Researcher: How does an antibody grip a site where long, positively charged arginines surround a few exposed hydrophobic side chains? The target is the bacterial large ribosomal subunit protein uL24.

Target sequence: MAARVKRDDTVEINTGKDRGKRGQVRLVNPKAERVVVTGLNMVKRHRRQRSANEVSAIVEMEAPLHLSNVALVCPSCSKAVRVGFKLLEDGKKVRVCKACGEAIG

Starting antibody Fv: VH: EVQLVQSGAEVKKPGESLKISCKGSGYPFIMSWVGWVRQMPGKGLEWMGIINVKNSVTRYSPSFQGQVTISADKSITTAYLQWSSLKASDTAMYYCARFYIYYDQYIADLWGQGTLVTVSS VL: DIVMTQTPLSSPVTLGQPASISCRSSQSLLNDDGVTALSWLQQRPGQPPRLLIYEASILDSGVPDRFSGSGAGTDFTLKISRVEAEDVGVYYCMQSFSDTITFGGGTKVEIK

A model of the two together, with the target as the first chain:
């Protein structure tokens, strides 16, 4: 299965309060169609103490975004783009920027 | 390139001090944690501890508490593992890893190449 | 500390055949957020560990889909549907349910 978005990609957010902002992908869950982007879609959670060395606190973390709400930022042309795929001679697939045609990886 | 690059192999004698490094590049280093893992020759993996690079908050495995020091210098995107007095039993491969803490779990999704430390008389 | 027990210790497999690796934890790894705090790592000969699976069943980015993880509570399984030569190495389960991370003892996969 070829993935459009991978960990450490830069993506641009298409919706909500973070629309137009960019960040690096931390986690991808393809089955749930979710992605976690560093520093974006921040929520606050109350973290209850579960062990003697934990402290109960309010913490911030990135909430998952639906994959449809992010677009890959092409490292070559720096635009938020659609992704195609190219089969290499060794049988491996690489992603291709549909705007500039360069390989993404 | 997104990577963790560790300092080179070390050959030391018992009682000597040592500080090894793990440099992160290609990602927002202060938005992650760095952990250290020991692998003794022919053995499995042992978690030593972790540091939040942003605020230097450090947590150690009980087996390593007081045995090593974990630190970081965010200005040069580097984490450290340090011994004040090495023992022959410290001979091992030492890995650093990028940890992401998410919903009360640790995810170690990027690993350094390892630093071989040999301690012998 | 949470004890992680892996079986088998060694798994010689014919190329192209499936492999199955078991991991058992001394207590449930399901946390208060509904997350099973179990990862699977691969260590190829002479290489550092590499993340394969987190949350018991979610493939890390870039991991081939011939790998799959399953299980809940205390019993977990890593499967390779068709073993390739590049899959040779030692596989570790890792729990992060507690503040002290622990690993299974490892399972060596090798081509016979």
């Amino acid at each position: 299965m070829a993935a459009r978005v991978k960990r450490d990609d830069t993506v641009e957010i298409n919706t909500g309060k973070d629309r137009g902002k960019r960040g690096q992908v931390r986690l991808v869950n393809p089955k749930a169609e979710r992605v976690v982007v560093t520093g974006l879609n921040m929520v606050k959670r109350h973290r209850r103490q579960r062990s003697a060395n934990e402290v109960s606190a309010i913490v911030e973390m990135e909430a998952p975004l639906h994959l449809s709400n992010v677009a890959l930022v092409c490292p070559s042309c720096s635009k938020a783009v659609r992704v195609g795929f190219k089969l290499l001679e060794d049988g491996k697939k690489v992603r291709v920027c549909k705007a500039c045609g360069e390989a993404i990886g | 390139e997104v990577q963790l690059v560790q300092s080179g192999a070390e050959v030391k004698k018992p009682g000597e001090s040592l500080k090894i490094s793990c440099k992160g590049s290609g990602y927002p280093f202060i938005m992650s944690w760095v952990g250290w893992v020991r692998q003794m020759p022919g053995k499995g993996l042992e978690w030593m501890g972790i540091i939040n690079v942003k605020n230097s908050v450090t947590r150690y495995s009980p087996s390593f508490q007081g045995q090593v020091t974990i630190s970081a210098d965010k200005s040069i995107t580097t984490a450290y593992l340090q011994w004040s007095s090495l023992k022959a039993s410290d001979t091992a491969m030492y890995y650093c890893a990028r940890f992401y803490i998410y919903y009360d779990q640790y995810i170690a999704d990027l690993w350094g190449q390892g630093t071989l430390v040999t301690v012998s008389s | 500390d949470i004890v992680m027990t892996q079986t088998p210790l060694s798994s010689p497999v014919t190329l192209g055949q499936p492999a199955s690796i078991s991991c058992r934890s001394s207590q449930s790894l399901l946390n208060d957020d509904g997350v099973t705090a179990l990862s699977w790592l691969q260590q190829r000969p002479g290489q550092p560990p590499r993340l394969l699976i987190y949350e018991a069943s979610i493939l890390d980015s870039g991991v081939p889909d011939r790998f799959s993880g399953s299980g809940a509570g205390t019993d977990f399984t890593l499967k390779i549907s068709r073993v390739e030569a590049e899959d040779v190495g030692v596989y570790y389960c890792m729990q992060s349910f507690s503040d002290t991370i622990t690993f299974g003892g490892g399972t060596k996969v090798e081509i016979k």

Modeller: All structures and outcomes here are computed rather than measured, and may be mistaken. Numbering is sequential along each chain, and residues without a heavy-chain or light-chain label belong to the target.

Researcher: What does heavy-chain Y27E do together with light-chain F97N?

Modeller: Heavy-chain Tyr27 in CDR-H1 grazes Gln24, and the backbone of light-chain Phe97 in CDR-L3 hydrogen-bonds to Arg50. The mutant ranks about level with the start, which remains the current lead. Neither replacement makes steady contact, but new packing on Gln24 may offset the losses.

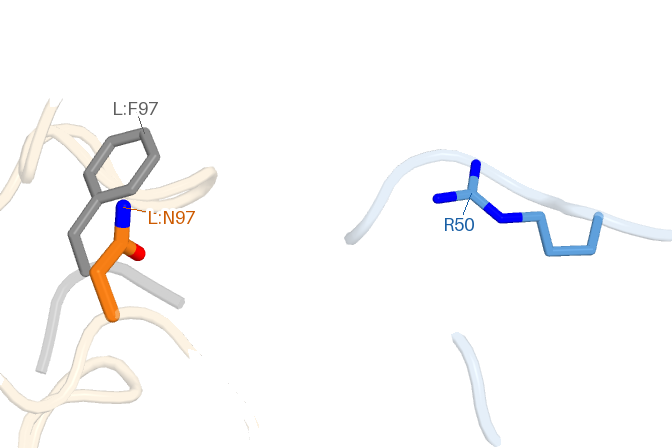
Light-chain F97N near Arg50, with the old side chain gray, the new one orange and target residues blue. Each close-up shows one of several predicted models, with close polar atoms joined by dashes; the text follows the consensus of the predictions, so the two can differ.

Researcher: And heavy-chain Y100E with light-chain D60W?

Modeller: The tyrosine, in CDR-H3, lies against Arg26, Leu27 and Val36 and hydrogen-bonds to Glu62, while the CDR-L2 aspartate pairs with Arg7. This mutant ranks far lower. No reliable pose emerges; putting charge on a hydrophobic patch and removing a salt bridge could both contribute.

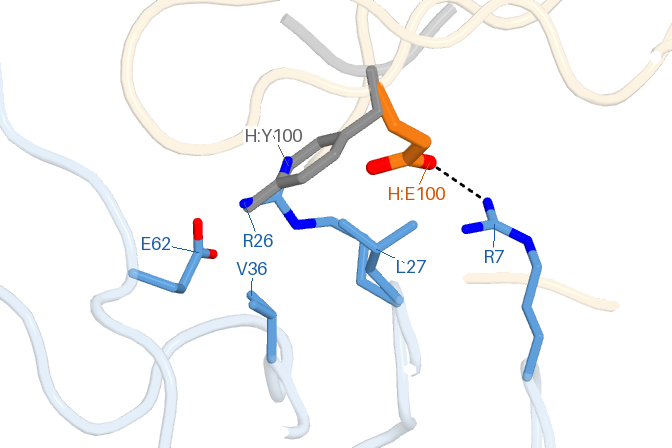
Heavy-chain Y100E with Arg7, Arg26, Leu27, Val36 and Glu62.

Researcher: Does heavy-chain Y27L, replacing the ring that grazes Gln24, matter?

Modeller: It ranks lower. Leucine finds no steady contact, and nearby contacts with Gln24 and Thr38 disappear. The Y27E double mutant loses those too, so they don't explain the drop alone.

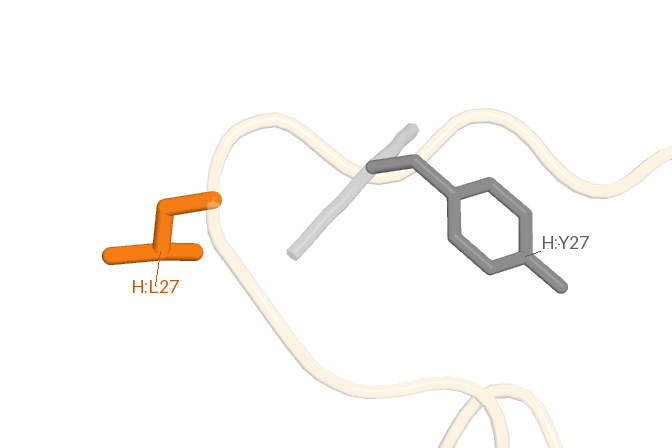
Heavy-chain Y27L, with the old binder overlaid on the new pose.

Researcher: What about heavy-chain P28A plus Y102I?

Modeller: The proline skims Gln24 and Thr38, while the CDR-H3 tyrosine covers Leu27, Val36 and Met61. The pair ranks lower, with no dependable pose. Isoleucine may be too small to span that patch, though the two effects aren't separated.

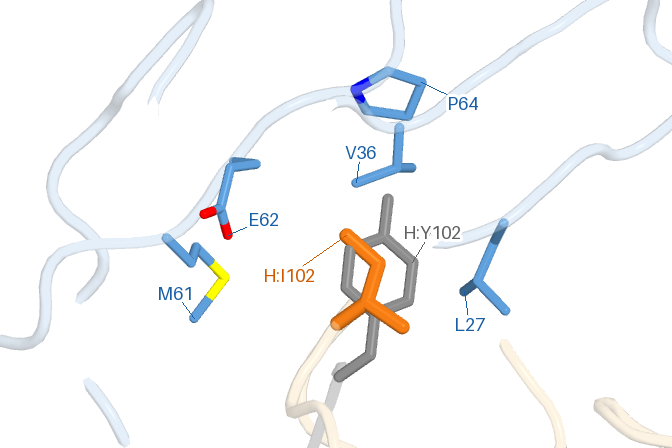
Heavy-chain Y102I with Leu27, Val36 and Met61.

Researcher: Heavy-chain R98Y with light-chain Y54T?

Modeller: The CDR-H3 arginine pairs with Asp8, despite sitting near Arg7 and Arg26. The framework tyrosine rests on Leu27 and hydrogen-bonds to Val28's backbone. Replacing both ranks far lower and leaves the pose uncertain. Losing those interactions probably outweighs any relief of repulsion.

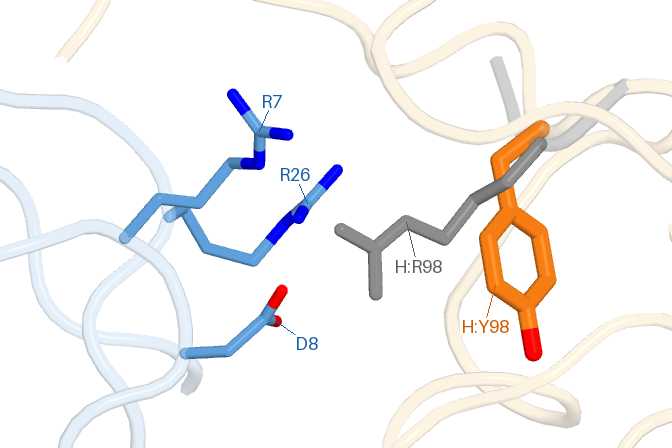
Heavy-chain R98Y overlaid on the earlier pose, with Arg7, Asp8 and Arg26.

Researcher: How does light-chain S61R fare?

Modeller: This CDR-L2 serine nestles against Lys6 and Arg7, hydrogen-bonding to the latter's backbone. Arginine ranks far lower, without a trustworthy pose. A bulky cation probably fits poorly beside two others.

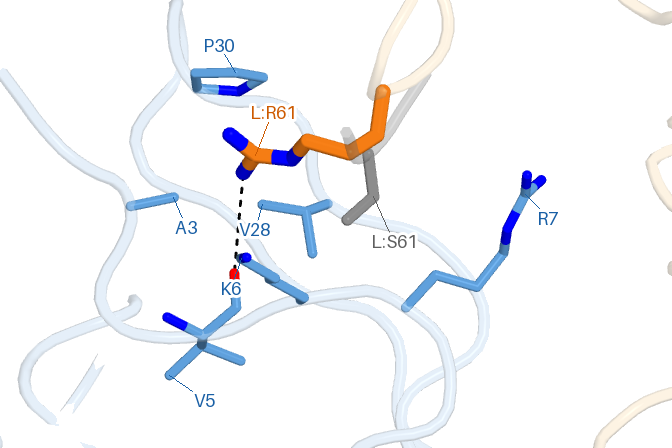
Light-chain S61R with Lys6, Arg7 and Val28.

Researcher: And heavy-chain M31S in CDR-H1?

Modeller: The methionine leans on Thr38, and the rank is essentially unchanged without it. Serine hardly reaches Thr38, while light-chain Asp32 gains a salt bridge to Arg48. That packing seems dispensable.

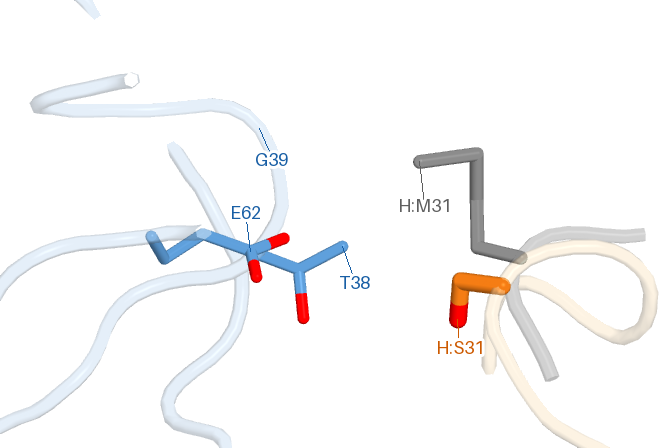
Heavy-chain M31S with Thr38, Gly39 and Glu62.

Researcher: Suppose heavy-chain M31Y and Y103L come together?

Modeller: The methionine contacts Thr38, and the CDR-H3 tyrosine contacts Arg45 and Met61. The mutant ranks about the same. The new tyrosine keeps Thr38 and the leucine keeps Arg45, which may be enough.

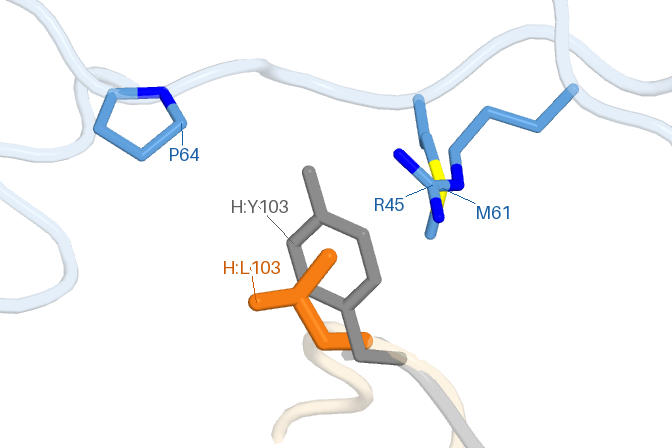
Heavy-chain Y103L with Arg45, Met61 and Pro64.

Researcher: What of light-chain F97Y, where the backbone bonds to Arg50?

Modeller: The rank holds steady. Tyrosine only brushes Arg50, and heavy-chain Asp104 loses its salt bridge there, suggesting these Arg50 contacts contribute little.

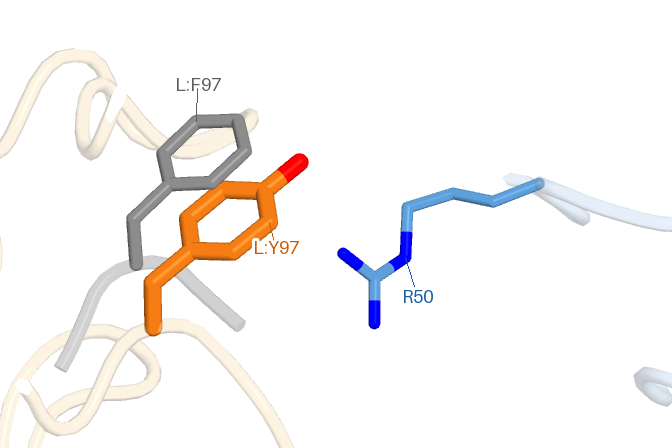
Light-chain F97Y beside Arg50.

Researcher: Light-chain D99S, in the same loop?

Modeller: The aspartate scarcely meets Ser51, and serine ranks comparably. It makes no lasting contact, as fits a peripheral position.

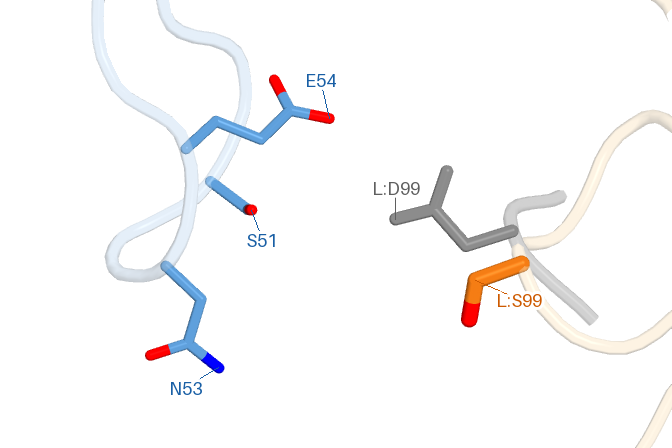
Light-chain D99S with Ser51, Asn53 and Glu54.

Researcher: What happens with heavy-chain Y102K, replacing the ring over Leu27, Val36 and Met61?

Modeller: Lysine ranks lower, and its pose is unresolved. A flexible, charged chain is probably a poor substitute for a broad ring on hydrophobic surface.

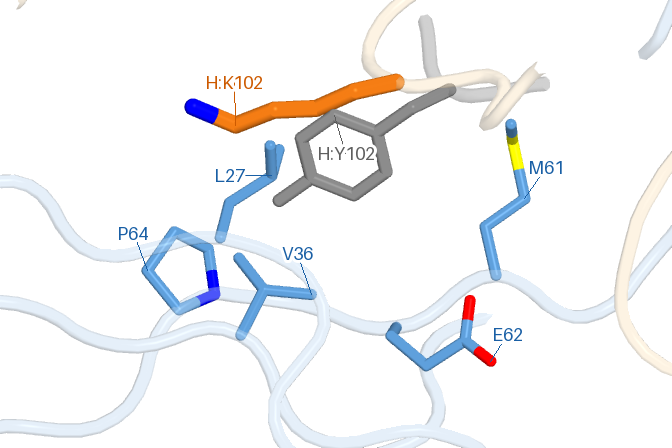
Heavy-chain Y102K with Leu27, Val36 and Met61.

Researcher: And heavy-chain Y103F, at the ring against Arg45 and Met61?

Modeller: There is no appreciable change, so the start is still the current lead. Phenylalanine preserves both contacts, implying the hydroxyl is unnecessary.

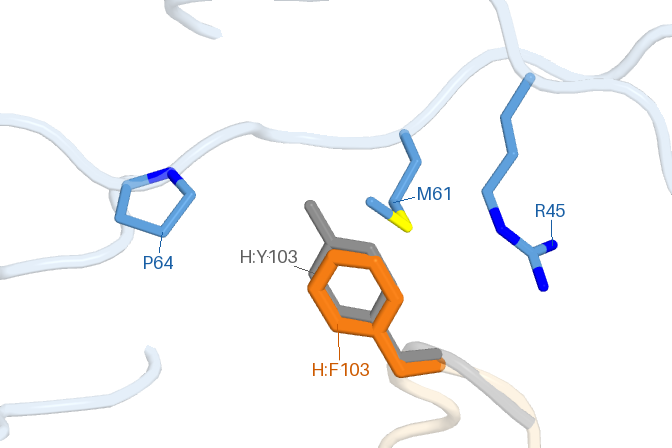
Heavy-chain Y103F with Arg45, Met61 and Pro64.

Researcher: How about heavy-chain I101E?

Modeller: This CDR-H3 isoleucine has no steady target partner. The mutant ranks higher and becomes the current lead. Glutamate forms a salt bridge with Arg47, and that added charge pairing likely explains the gain, even though light-chain Tyr54 loses its hydrogen bond to Val28.

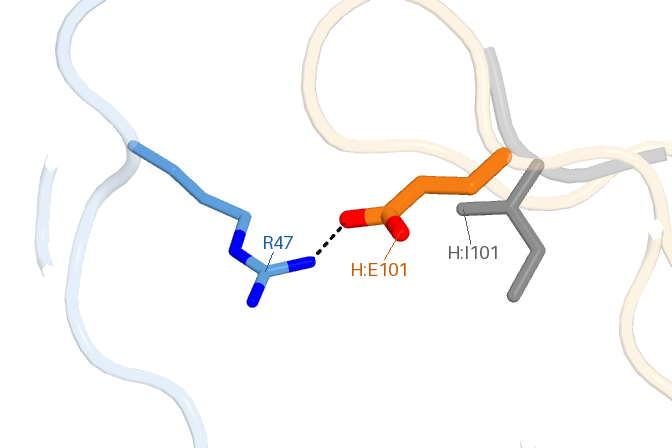
Heavy-chain I101E beside Arg47.

Researcher: What does adding heavy-chain D104Y do?

Modeller: In the current lead, this CDR-H3 aspartate pairs with Arg48, and its backbone bonds to Arg50. Tyrosine ranks lower. It lies against Arg47 and Arg50 and hydrogen-bonds to Arg48's backbone, but apparently cannot make up for a negative charge among three arginines.

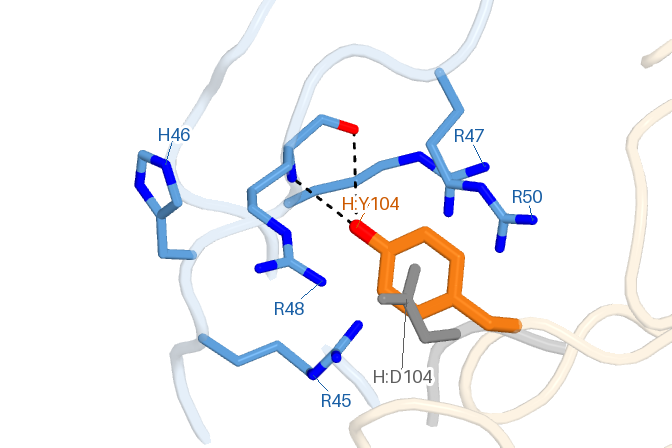
Heavy-chain D104Y with Arg45, Arg47, Arg48 and Arg50.

Researcher: And heavy-chain S32Y?

Modeller: The CDR-H1 serine only just reaches Arg26. Ranking higher, the mutant takes over as the current lead. Tyrosine rests against Arg26, and heavy-chain Met31 adds packing and a backbone hydrogen bond there, though heavy-chain Tyr100 loses its bond to Glu62. Aromatic rings suit arginine's flat, charged end, which may account for the gain.

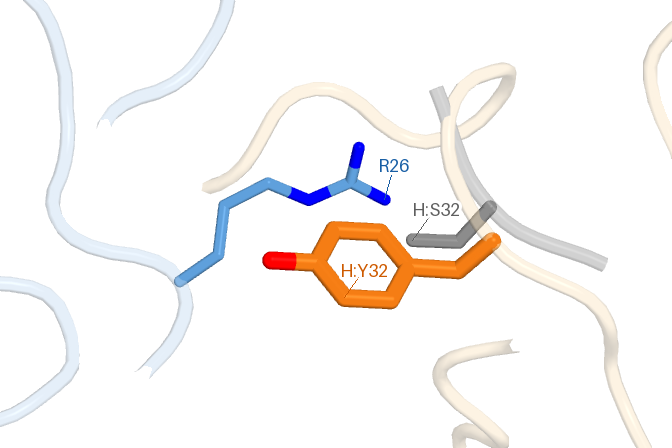
Heavy-chain S32Y beside Arg26.

Researcher: What about light-chain D60I, at the salt bridge to Arg7?

Modeller: That ranks lower. Isoleucine merely grazes Arg7 and Leu27, and contacts elsewhere with Arg7, Arg26 and Val28 vanish. This position appears to need its carboxylate, consistent with the D60W double mutant.

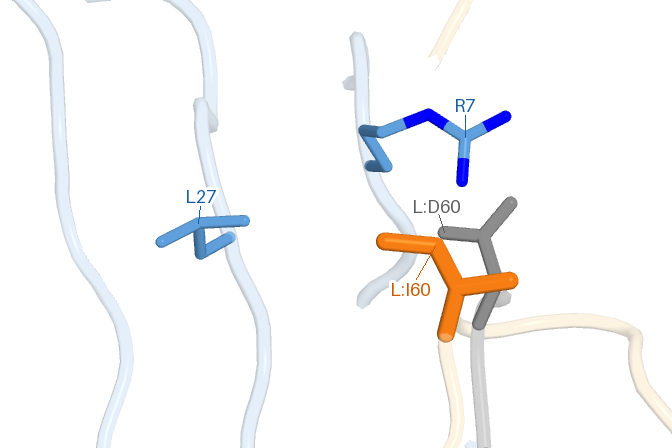
Light-chain D60I with Arg7 and Leu27.

Researcher: Heavy-chain W33Q together with D109T?

Modeller: The CDR-H1 tryptophan has no stable target contact. The CDR-H3 aspartate holds Arg7 through packing, a backbone hydrogen bond and a salt bridge. The pair ranks higher, and both mutations join the current lead. Glutamine brushes Arg47, and threonine retains all but the salt bridge. Heavy-chain Tyr32 gains a hydrogen bond to Arg26, and heavy-chain Ile107 settles on Leu27. The loops may seat better, but neither mutation can be credited alone.

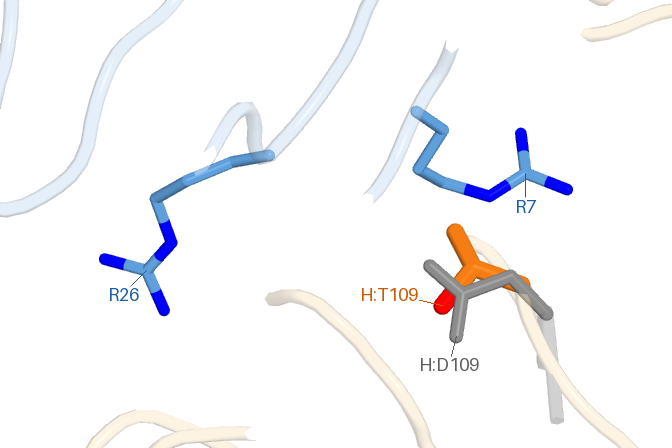
Heavy-chain D109T with Arg7 and Arg26.

Researcher: How does heavy-chain V57R compare?

Modeller: This CDR-H2 valine sits against Asn53. The mutant ranks about equally and isn't carried forward. Arginine finds no steady partner, and heavy-chain Arg59 leaves Arg50 and Ser51, so this edge seems to matter little.

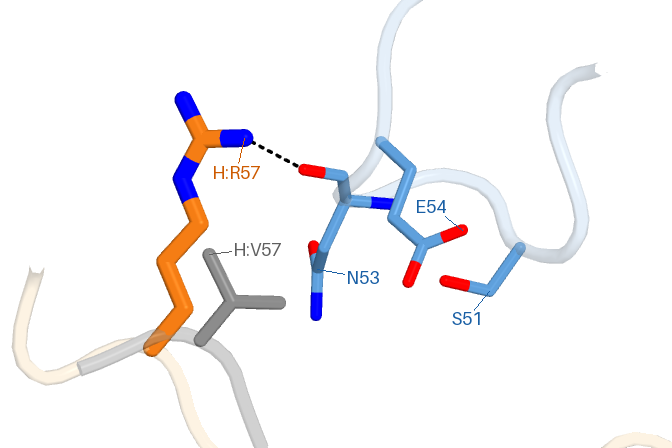
Heavy-chain V57R with Ser51, Asn53 and Glu54.

Researcher: Which design ranks highest overall?

Modeller: The one carrying heavy-chain S32Y, W33Q, I101E and D109T. It ranks far higher than the start, and its interface is confidently predicted.

Its sequence: VH: EVQLVQSGAEVKKPGESLKISCKGSGYPFIMYQVGWVRQMPGKGLEWMGIINVKNSVTRYSPSFQGQVTISADKSITTAYLQWSSLKASDTAMYYCARFYEYYDQYIATLWGQGTLVTVSS VL: DIVMTQTPLSSPVTLGQPASISCRSSQSLLNDDGVTALSWLQQRPGQPPRLLIYEASILDSGVPDRFSGSGAGTDFTLKISRVEAEDVGVYYCMQSFSDTITFGGGTKVEIK

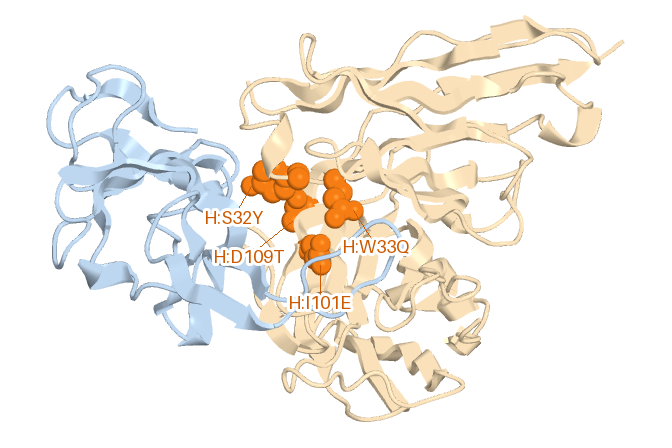
The final complex, with the target pale blue, the binder pale orange and side chains that differ from the start as orange spheres.

Researcher: So what does this target want from a binder?

Modeller: The predictions favor aromatic rings at the center: heavy-chain Tyr102 over Leu27, Val36 and Met61, heavy-chain Tyr32 on Arg26, and probably heavy-chain Tyr100 on Arg26 and Leu27. Around them, they favor carboxylates that reach particular arginines: heavy-chain Glu101 for Arg47, heavy-chain Asp104 for Arg48 and Arg50, and light-chain Asp60 for Arg7. Not every salt bridge is needed, since the top design has threonine at heavy-chain 109.

They also favor a small polar residue at light-chain 61, and keeping heavy-chain Arg98 by Asp8 and light-chain Tyr54 on Leu27, though those two are only changed together. Heavy-chain 31, 57 and 103 and light-chain 97 and 99 tolerate the replacements tried. For predicted binding, avoid charges in place of the central rings, a bulky cation beside Lys6 and Arg7, leucine at heavy-chain 27, and hydrophobic replacements for heavy-chain Asp104 or light-chain Asp60.